The target was the ribonuclease VapC from an unclassified member of the Euryarchaeota, possibly a single domain of it. Its site was a largely helical surface mixing hydrophobic and charged side chains.

Target sequence: MRLLDTTVLVDFLRRKENARRFVQGLEEQGARGATTEVNAFELLAGAYSRGRPVAARLAAVEKLLGRVDVLPLNRPGAARAAETFSRLRGEGKDIGILDALIAGIALASGYDTIVTRDESFRGVAGLRTQSY

Starting binder, a 76-residue minibinder: DDEEERRERRRVLREALRQLRKRFRKFQADIYERAAAGRRGDADGLSPEDAEWILSRAQRQFDRMESALLELLREN

Predicted structure:
């Protein structure tokens, strides 16, 4: 099972061909995409980050979030996030704390692959990084 | 060590809460600034109605995430 990180969701909203082909491929395989509430927050926070935020952009975010499963932050996810964060820092590797939450939720929910352009997920034990 | 794991989990959760609050405060400030620009007639400003709509939607998502983090902190 594959979890959609913020990068692919943003690229999808911007109509990037690679992201649209990837999501279409999932749907043709009968798969429903998944993301996390952390990713949902990042999408909303990012909507104002460039130029003029438009109501249509925010409506598109909500429409996209209705097409995917949005996994909650819960105790198993938080536990996995803390383990992931501590292990990587002990190895001298940086992972942002919100990315650690995303990885923890994915692992605790049985996802073995994260779809992203972000290199920070490489090195997370049990989680493959897939580009698109 | 369960006690050490719980302590580390709390530390990670507190840091996540700090980052979430910081990002949301920055978002609010940017929207308020654009609403002020709209009152001045600036081209990249927002109407008061659009600003309220955007803030309301984002507030609901922020509240959901903040509540989740706070509840997890109380449980650990």
């Amino acid at each position: 099972m594959r979890l959609l990180d913020t990068t692919v969701l943003v690229d999808f909203l911007r109509r990037k061909e690679n992201a649209r082909r990837f999501v279409q491929g999932l749907e043709e395989q009968g798969a429903r995409g998944a993301t996390t509430e952390v990713n949902a927050f990042e999408l909303l926070a990012g909507a104002y980050s460039r130029g003029r935020p438009v109501a249509a952009r925010l409506a598109a975010v909500e429409k996209l979030l209705g097409r995917v499963d949005v996994l909650p932050l819960n105790r198993p996810g938080a536990a996995r996030a803390a383990e992931t964060f501590s292990r990587l820092r002990g190895e001298g590797k940086d992972i942002g704390i919100l990315d650690a939450l995303i990885a923890g939720i994915a692992l605790a929910s049985g996802y073995d692959t994260i779809v992203t352009r972000d290199e920070s997920f490489r090195g997370v034990a049990g989680l493959r990084t897939q580009s698109y | 060590d369960d006690e050490e794991e719980r302590r580390e989990r709390r530390r990670v959760l507190r840091e996540a809460l700090r980052q979430l609050r910081k990002r949301f405060r920055k978002f609010q400030a940017d929207i308020y600034e654009r609403a002020a620009a709209g009152r001045r007639g600036d081209a990249d400003g927002l109407s008061p109605e659009d600003a309220e709509w955007i803030l309301s939607r984002a507030q609901r998502q922020f509240d959901r995430m903040e509540s989740a983090l706070l509840e997890l902190l109380r449980e650990n």

All structures and outcomes here were computed, and none was measured. Every change was made to the binder, starting from the best design so far.

## Design 1: Ala68Leu

Ala68, in helix 2, grazed target Leu73. With Ala68Leu in place, the binder was predicted to underperform the starting design. The leucine packed against target Leu73 and Asn74, but contacts with target Phe41, Leu44 and Gly51 were lost elsewhere. The added bulk may have shifted the binder.

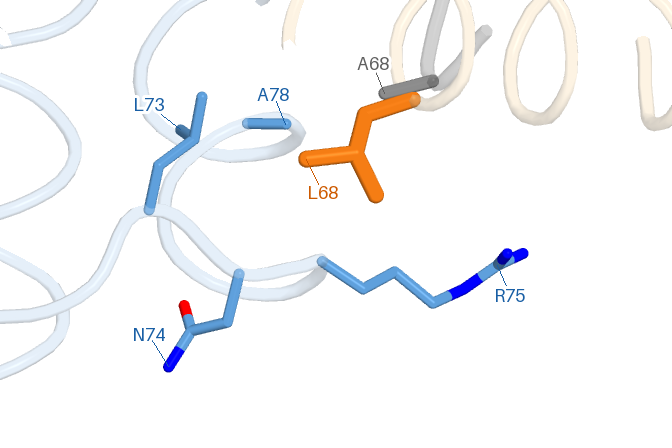
Ala68Leu near target Leu73 and Asn74, with the old side chain gray, the new one orange and target residues blue. These views use one predicted model apiece and draw its polar contacts as dashes; the description keeps to bonds found in a majority of the models.

## Design 2: Ala16His, Ile54Val

Ala16, in helix 1, lay just within reach of target Ile97, Leu98 and Leu101; Ile54, in helix 2, rested on target Leu58. Set against the best design so far, this variant was a far weaker predicted binder. No reliable pose emerged. Histidine may have crowded that hydrophobic patch, though neither change was isolated.

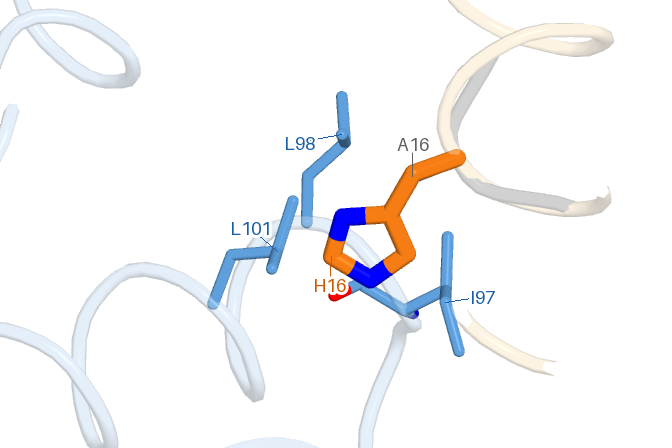
Ala16His, overlaid on the earlier pose, by target Ile97, Leu98 and Leu101.

## Design 3: Arg34Phe, Ala43Ser, Asp44Glu

Arg34, in helix 1, hydrogen-bonded to the target backbone at Tyr48 and Gly51, while loop residues Ala43 and Asp44 brushed target Arg52. This binder was a weaker predicted hit than the best design so far. Phe34 lay against target Tyr48, Ser43 had no lasting contact, and Glu44 skimmed target Arg50 and Gly51. Phenylalanine cannot make arginine's hydrogen bonds, which possibly contributed.

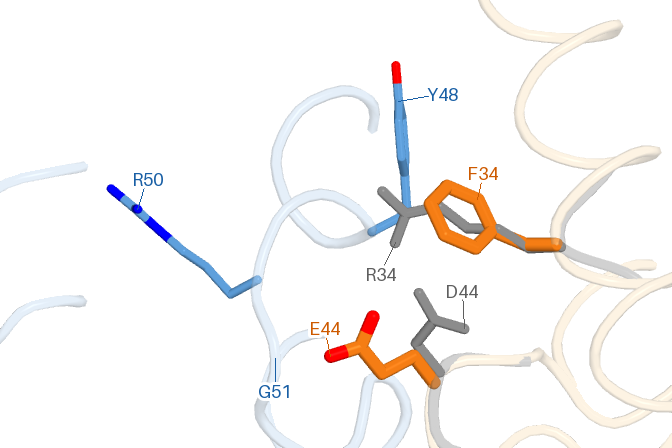
Arg34Phe and Asp44Glu near target Tyr48, Arg50 and Gly51.

## Design 4: Glu8Leu, Glu15Val, Arg23Leu

In helix 1, Glu8 hydrogen-bonded to target Ser86, Glu15 leaned on target Ile97, and Arg23 lay across target Phe41 and Leu98 while salt-bridging to Glu42. When these changes were tried, modelled binding dropped sharply. The binder could not be placed with confidence, perhaps because hydrophobic side chains could not replace the polar bonds.

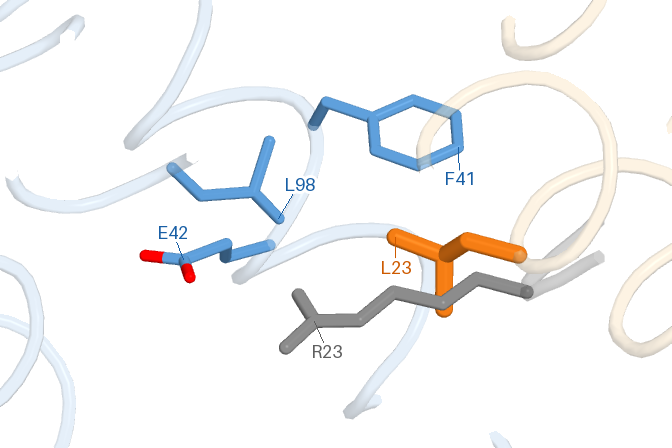
Arg23Leu beside target Phe41, Glu42 and Leu98.

## Design 5: Lys26Met

Lys26, in helix 1, had no consistent target contact. Lys26Met could be called neutral for predicted binding and was not kept. Methionine found no partner either, and the small contact shifts elsewhere apparently balanced out.

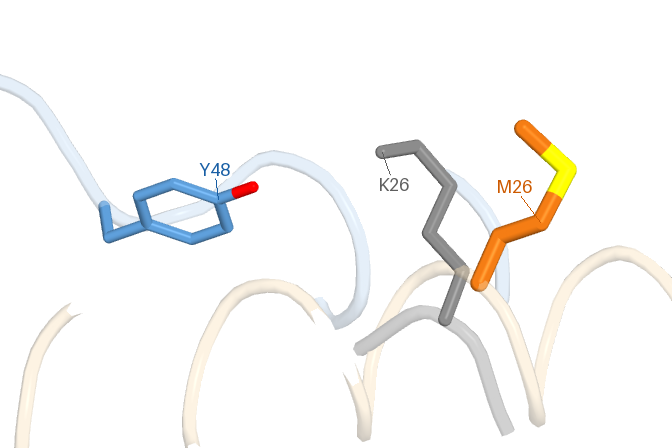
Lys26Met with target Tyr48.

## Design 6: Val12Ala, Lys26Met, Arg57Gln

Val12, in helix 1, sat against target Ala82, Phe85 and Ile97. Lys26 was free, and binder Arg57, in helix 2, salt-bridged to target Glu62. With these changes in place, the binder was predicted to fall far short of the best design so far. Its pose was unresolved. Since Lys26Met alone was neutral, the likelier causes were reduced hydrophobic packing, the lost salt bridge, or both.

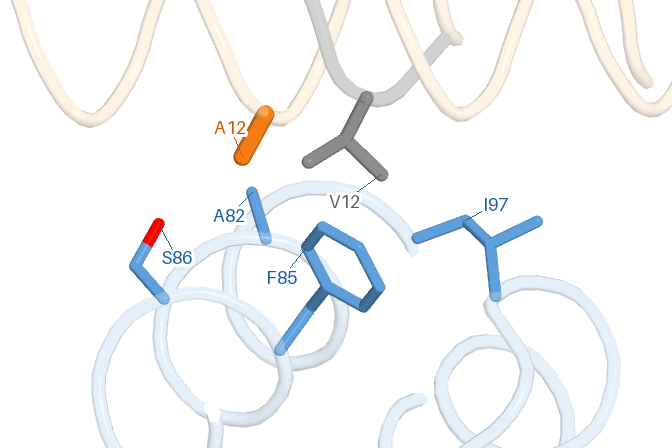
Val12Ala facing target Ala82, Phe85 and Ile97.

## Design 7: Ile54Leu, Phe62Asn

In helix 2, Ile54 contacted target Leu58, and Phe62 lightly touched target Phe41. Against the best design so far, this variant was expected to bind much more weakly. It yielded no dependable pose. Trading an aromatic ring for a small polar group was the more drastic change, but its effect was not separated.

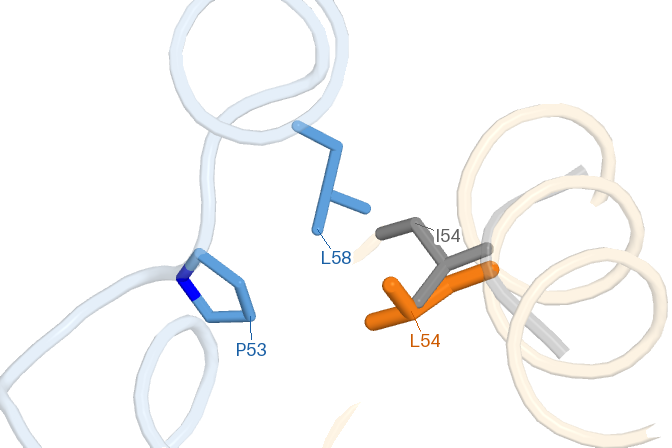
Ile54Leu, overlaid on the earlier pose, near target Pro53 and Leu58.

## Design 8: Glu15Val, Arg23Trp

Glu15 touched target Ile97, and Arg23 spanned target Phe41, Leu98 and Glu42. The resulting binder was a far weaker predicted hit, with no trustworthy pose. Tryptophan, like leucine earlier, could not pair with target Glu42. Both designs also carried Glu15Val, however, so the loss could not be pinned on Arg23.

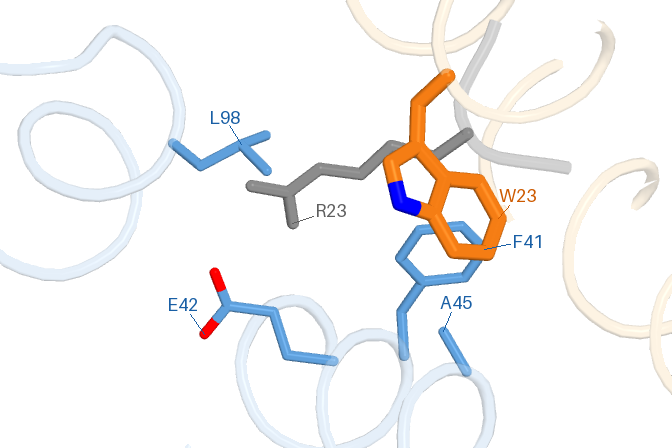
Arg23Trp among target Phe41, Glu42 and Leu98.

## Design 9: Arg11Tyr, Asn76Arg

Arg11, in helix 1, grazed target Phe85, and the terminal Asn76 made no stable contact. When both changes were tried, modelled binding rose, and they were carried forward. Tyr11 packed against target Phe85, Arg76 brushed target Arg75, and binder Leu20 reached target Leu98. Ring-to-ring packing was a plausible reason, though the tyrosine was not tested alone.

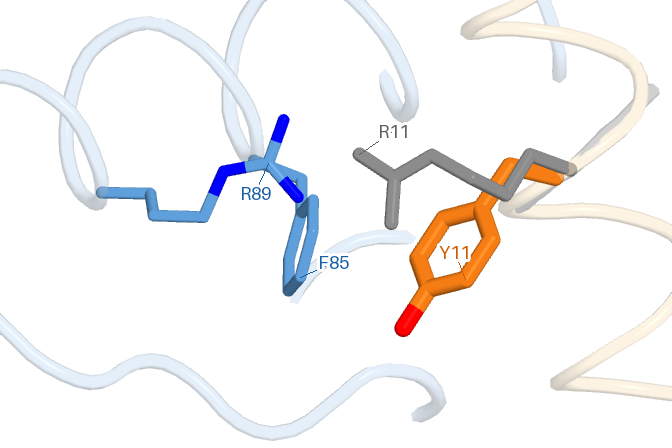
Arg11Tyr beside target Phe85 and Arg89.

## Design 10: Glu8Phe, Leu20Tyr

Glu8 now bonded to both target Ser86 and Arg89, while Leu20, also in helix 1, lay on target Phe41 and Leu98. This pair was a heavy loser for predicted binding. Phe8 settled on target Phe85 and Ser86, and Tyr20 added target Val38 to the leucine's contacts. The extra packing apparently did not repay the lost hydrogen bond and salt bridge.

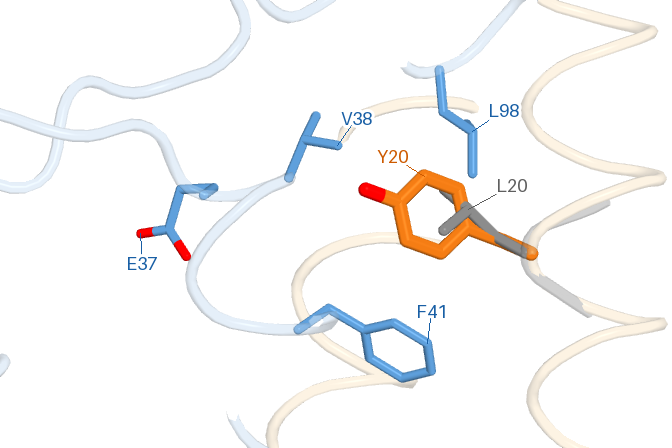
Leu20Tyr among target Val38, Phe41 and Leu98.

## Design 11: Leu20Tyr, Leu46Val, Leu69Phe

Leu20 touched target Phe41 and Leu98, loop residue Leu46 touched target Val54, and Leu69, in helix 2, touched target Leu73. With these changes in place, the binder was predicted to match the best design so far, which stayed. Tyr20 kept the leucine's partners, Val46 lost contact, and Phe69 also reached target Leu101. Tyrosine's being tolerated here cast suspicion on Glu8Phe in the previous design.

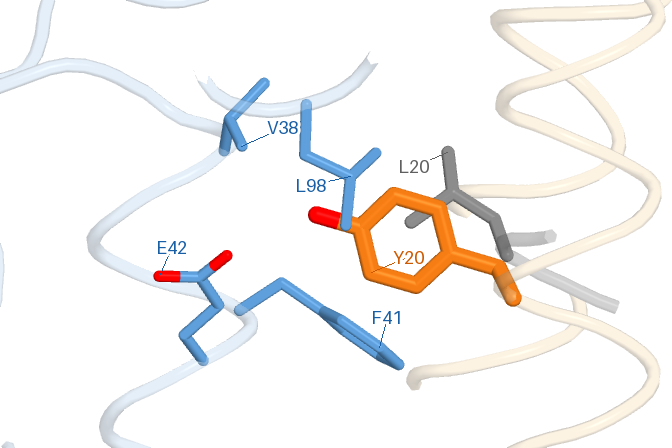
Leu20Tyr by target Phe41, Glu42 and Leu98.

## Design 12: Ile54Glu

Binder Ile54 now rested on target Val54. Set against the best design so far, the Ile54Glu variant was a stronger predicted binder and replaced it. Glutamate kept that packing and formed a salt bridge with target Arg57, while binder Asp50 and Ala58 gained contacts nearby. The gain probably came from charge pairing, which neither valine nor leucine could offer.

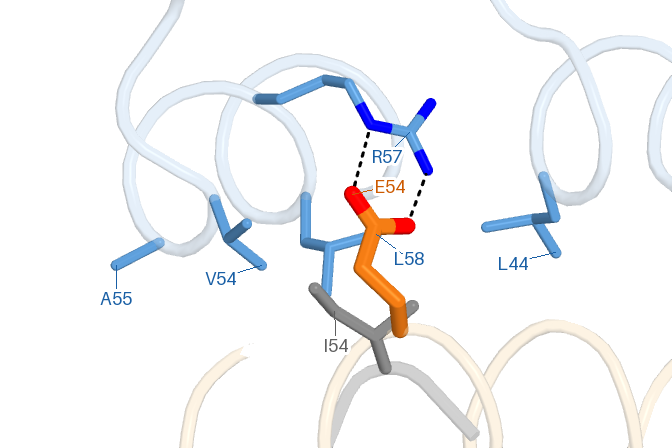
Ile54Glu near target Val54, Arg57 and Leu58.

## Design 13: Gln19Glu, Met65Leu, Leu69Ile

Gln19, in helix 1, contacted target Ile97. In helix 2, Met65 lay on target Glu37, Val38 and Leu73, and Leu69 shared that Leu73. This binder was a stronger predicted hit, and all three changes were kept. Glu19 extended to target Leu98, Leu65 traded target Leu73 for Phe41, and Ile69 held its contact. Binder Arg9 and Leu13 gained contacts too, suggesting a closer overall fit that no single change could claim.

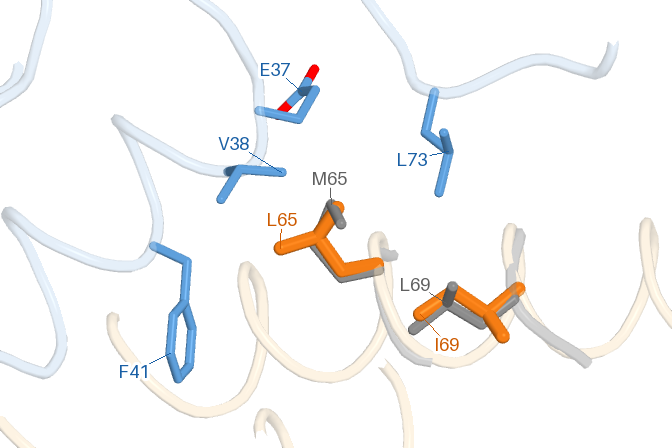
Met65Leu and Leu69Ile by target Val38, Phe41 and Leu73.

## Design 14: Arg9Tyr

Arg9, in helix 1, packed along target Arg75, Ala78 and Ala79, bringing like charges close. When Arg9Tyr was tried, modelled binding held steady, so arginine stayed. Tyrosine kept the same packing, but binder Leu13 lost target Ala78, perhaps offsetting any relief from repulsion.

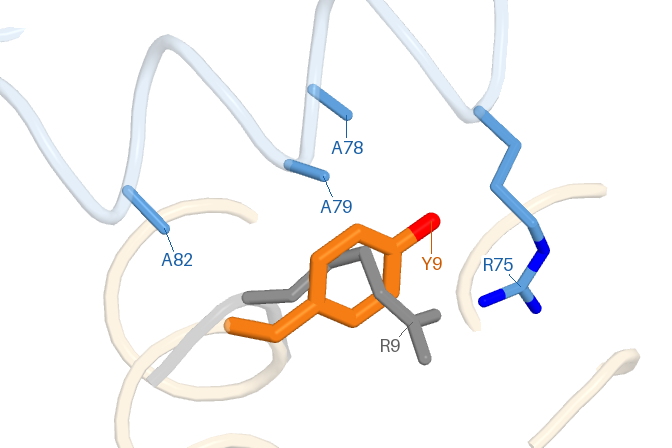
Arg9Tyr along target Arg75, Ala78 and Ala79.

## Design 15: Glu8Gln, Val12Phe, Arg25Glu

In helix 1, Glu8 now only skimmed target Ala82 and Ser86, Val12 sat on target Ala82, Phe85 and Ile97, and Arg25 had no regular partner. The set counted as neutral for predicted binding and was not adopted. Gln8 hydrogen-bonded to target Ser86, Glu25 stayed free, and Phe12 additionally reached target Ala81, Ala100 and Leu101. Binder Glu15 and Ala16 lost contacts, so the ring may simply have displaced its neighbors' packing.

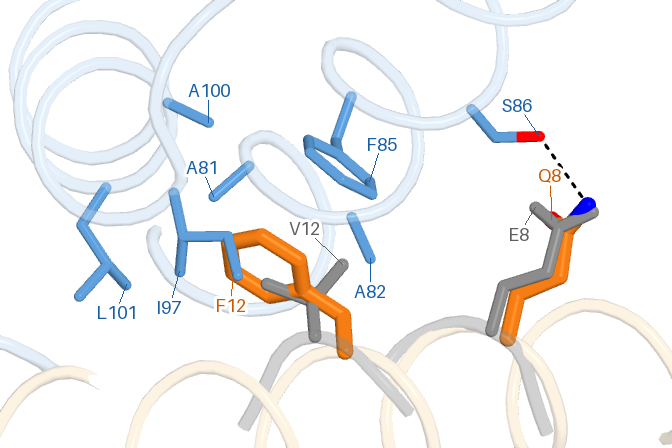
Val12Phe and Glu8Gln near target Phe85, Ser86, Ile97 and Leu101.

## Design 16: Leu13Ala, Glu19Leu

In helix 1, Leu13 touched target Ala78, and Glu19 lay over target Ile97 and Leu98. With these changes in place, the binder was predicted to underperform the best design so far by a wide margin. Ala13 lost contact, Leu19 retained only target Leu98, and binder Arg9 and Ala16 also lost packing. Helix 1 seemed to have loosened, through either change or both.

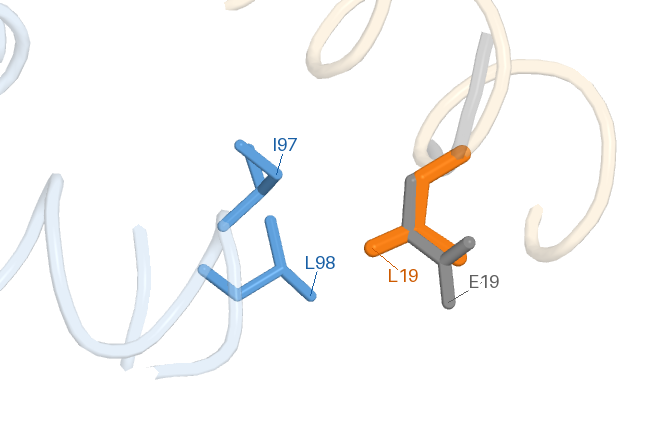
Glu19Leu beside target Ile97 and Leu98.

## What the predictions favored

The best overall was design 13, carrying Arg11Tyr, Gln19Glu, Ile54Glu, Met65Leu, Leu69Ile and Asn76Arg. It had a confidently modelled interface and was predicted to bind far better than the start.

Final sequence: DDEEERRERRYVLREALRELRKRFRKFQADIYERAAAGRRGDADGLSPEDAEWELSRAQRQFDRLESAILELLRER

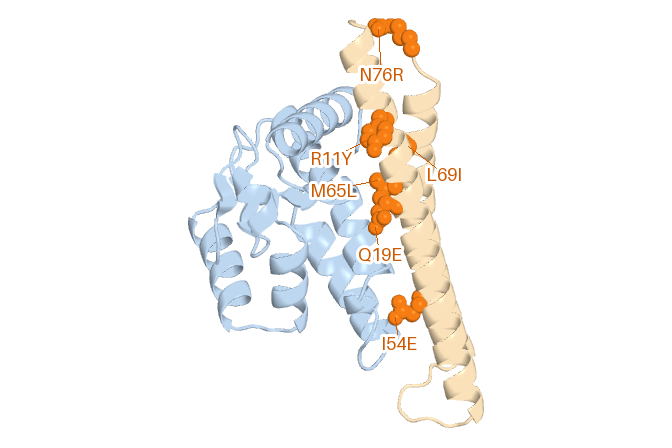
The final complex, target pale blue and binder pale orange, with side chains that differ from the start as orange spheres.

The predictions favored hydrophobic packing bordered by matched charges. Binder Val12, Leu13 and a small Ala16 covered the target patch of Ala78, Ala82, Phe85, Ile97 and Leu101. Binder Leu20, Phe24, Phe62 and Leu65 gathered around target Phe41, while Ile69 and Leu72 met target Leu73. Tyr11 arrived with an improvement, but its packing was not evident in the final model.

Around these, the favored binder had basic side chains at 23, 57 and 64 for target Glu42, Glu62 and Glu37, and acidic ones at 30, 54 and 75 for target Arg50, Arg57 and Arg75. Glu54 was the only isolated change that improved predicted binding.

The predictions argued against leucine at binder position 68. Less certainly, because the changes came in groups, they disfavored shrinking 12, 13 or 62, enlarging 16, removing the charge at 57, and placing hydrophobic side chains at 8, 15, 19, 23 or 34.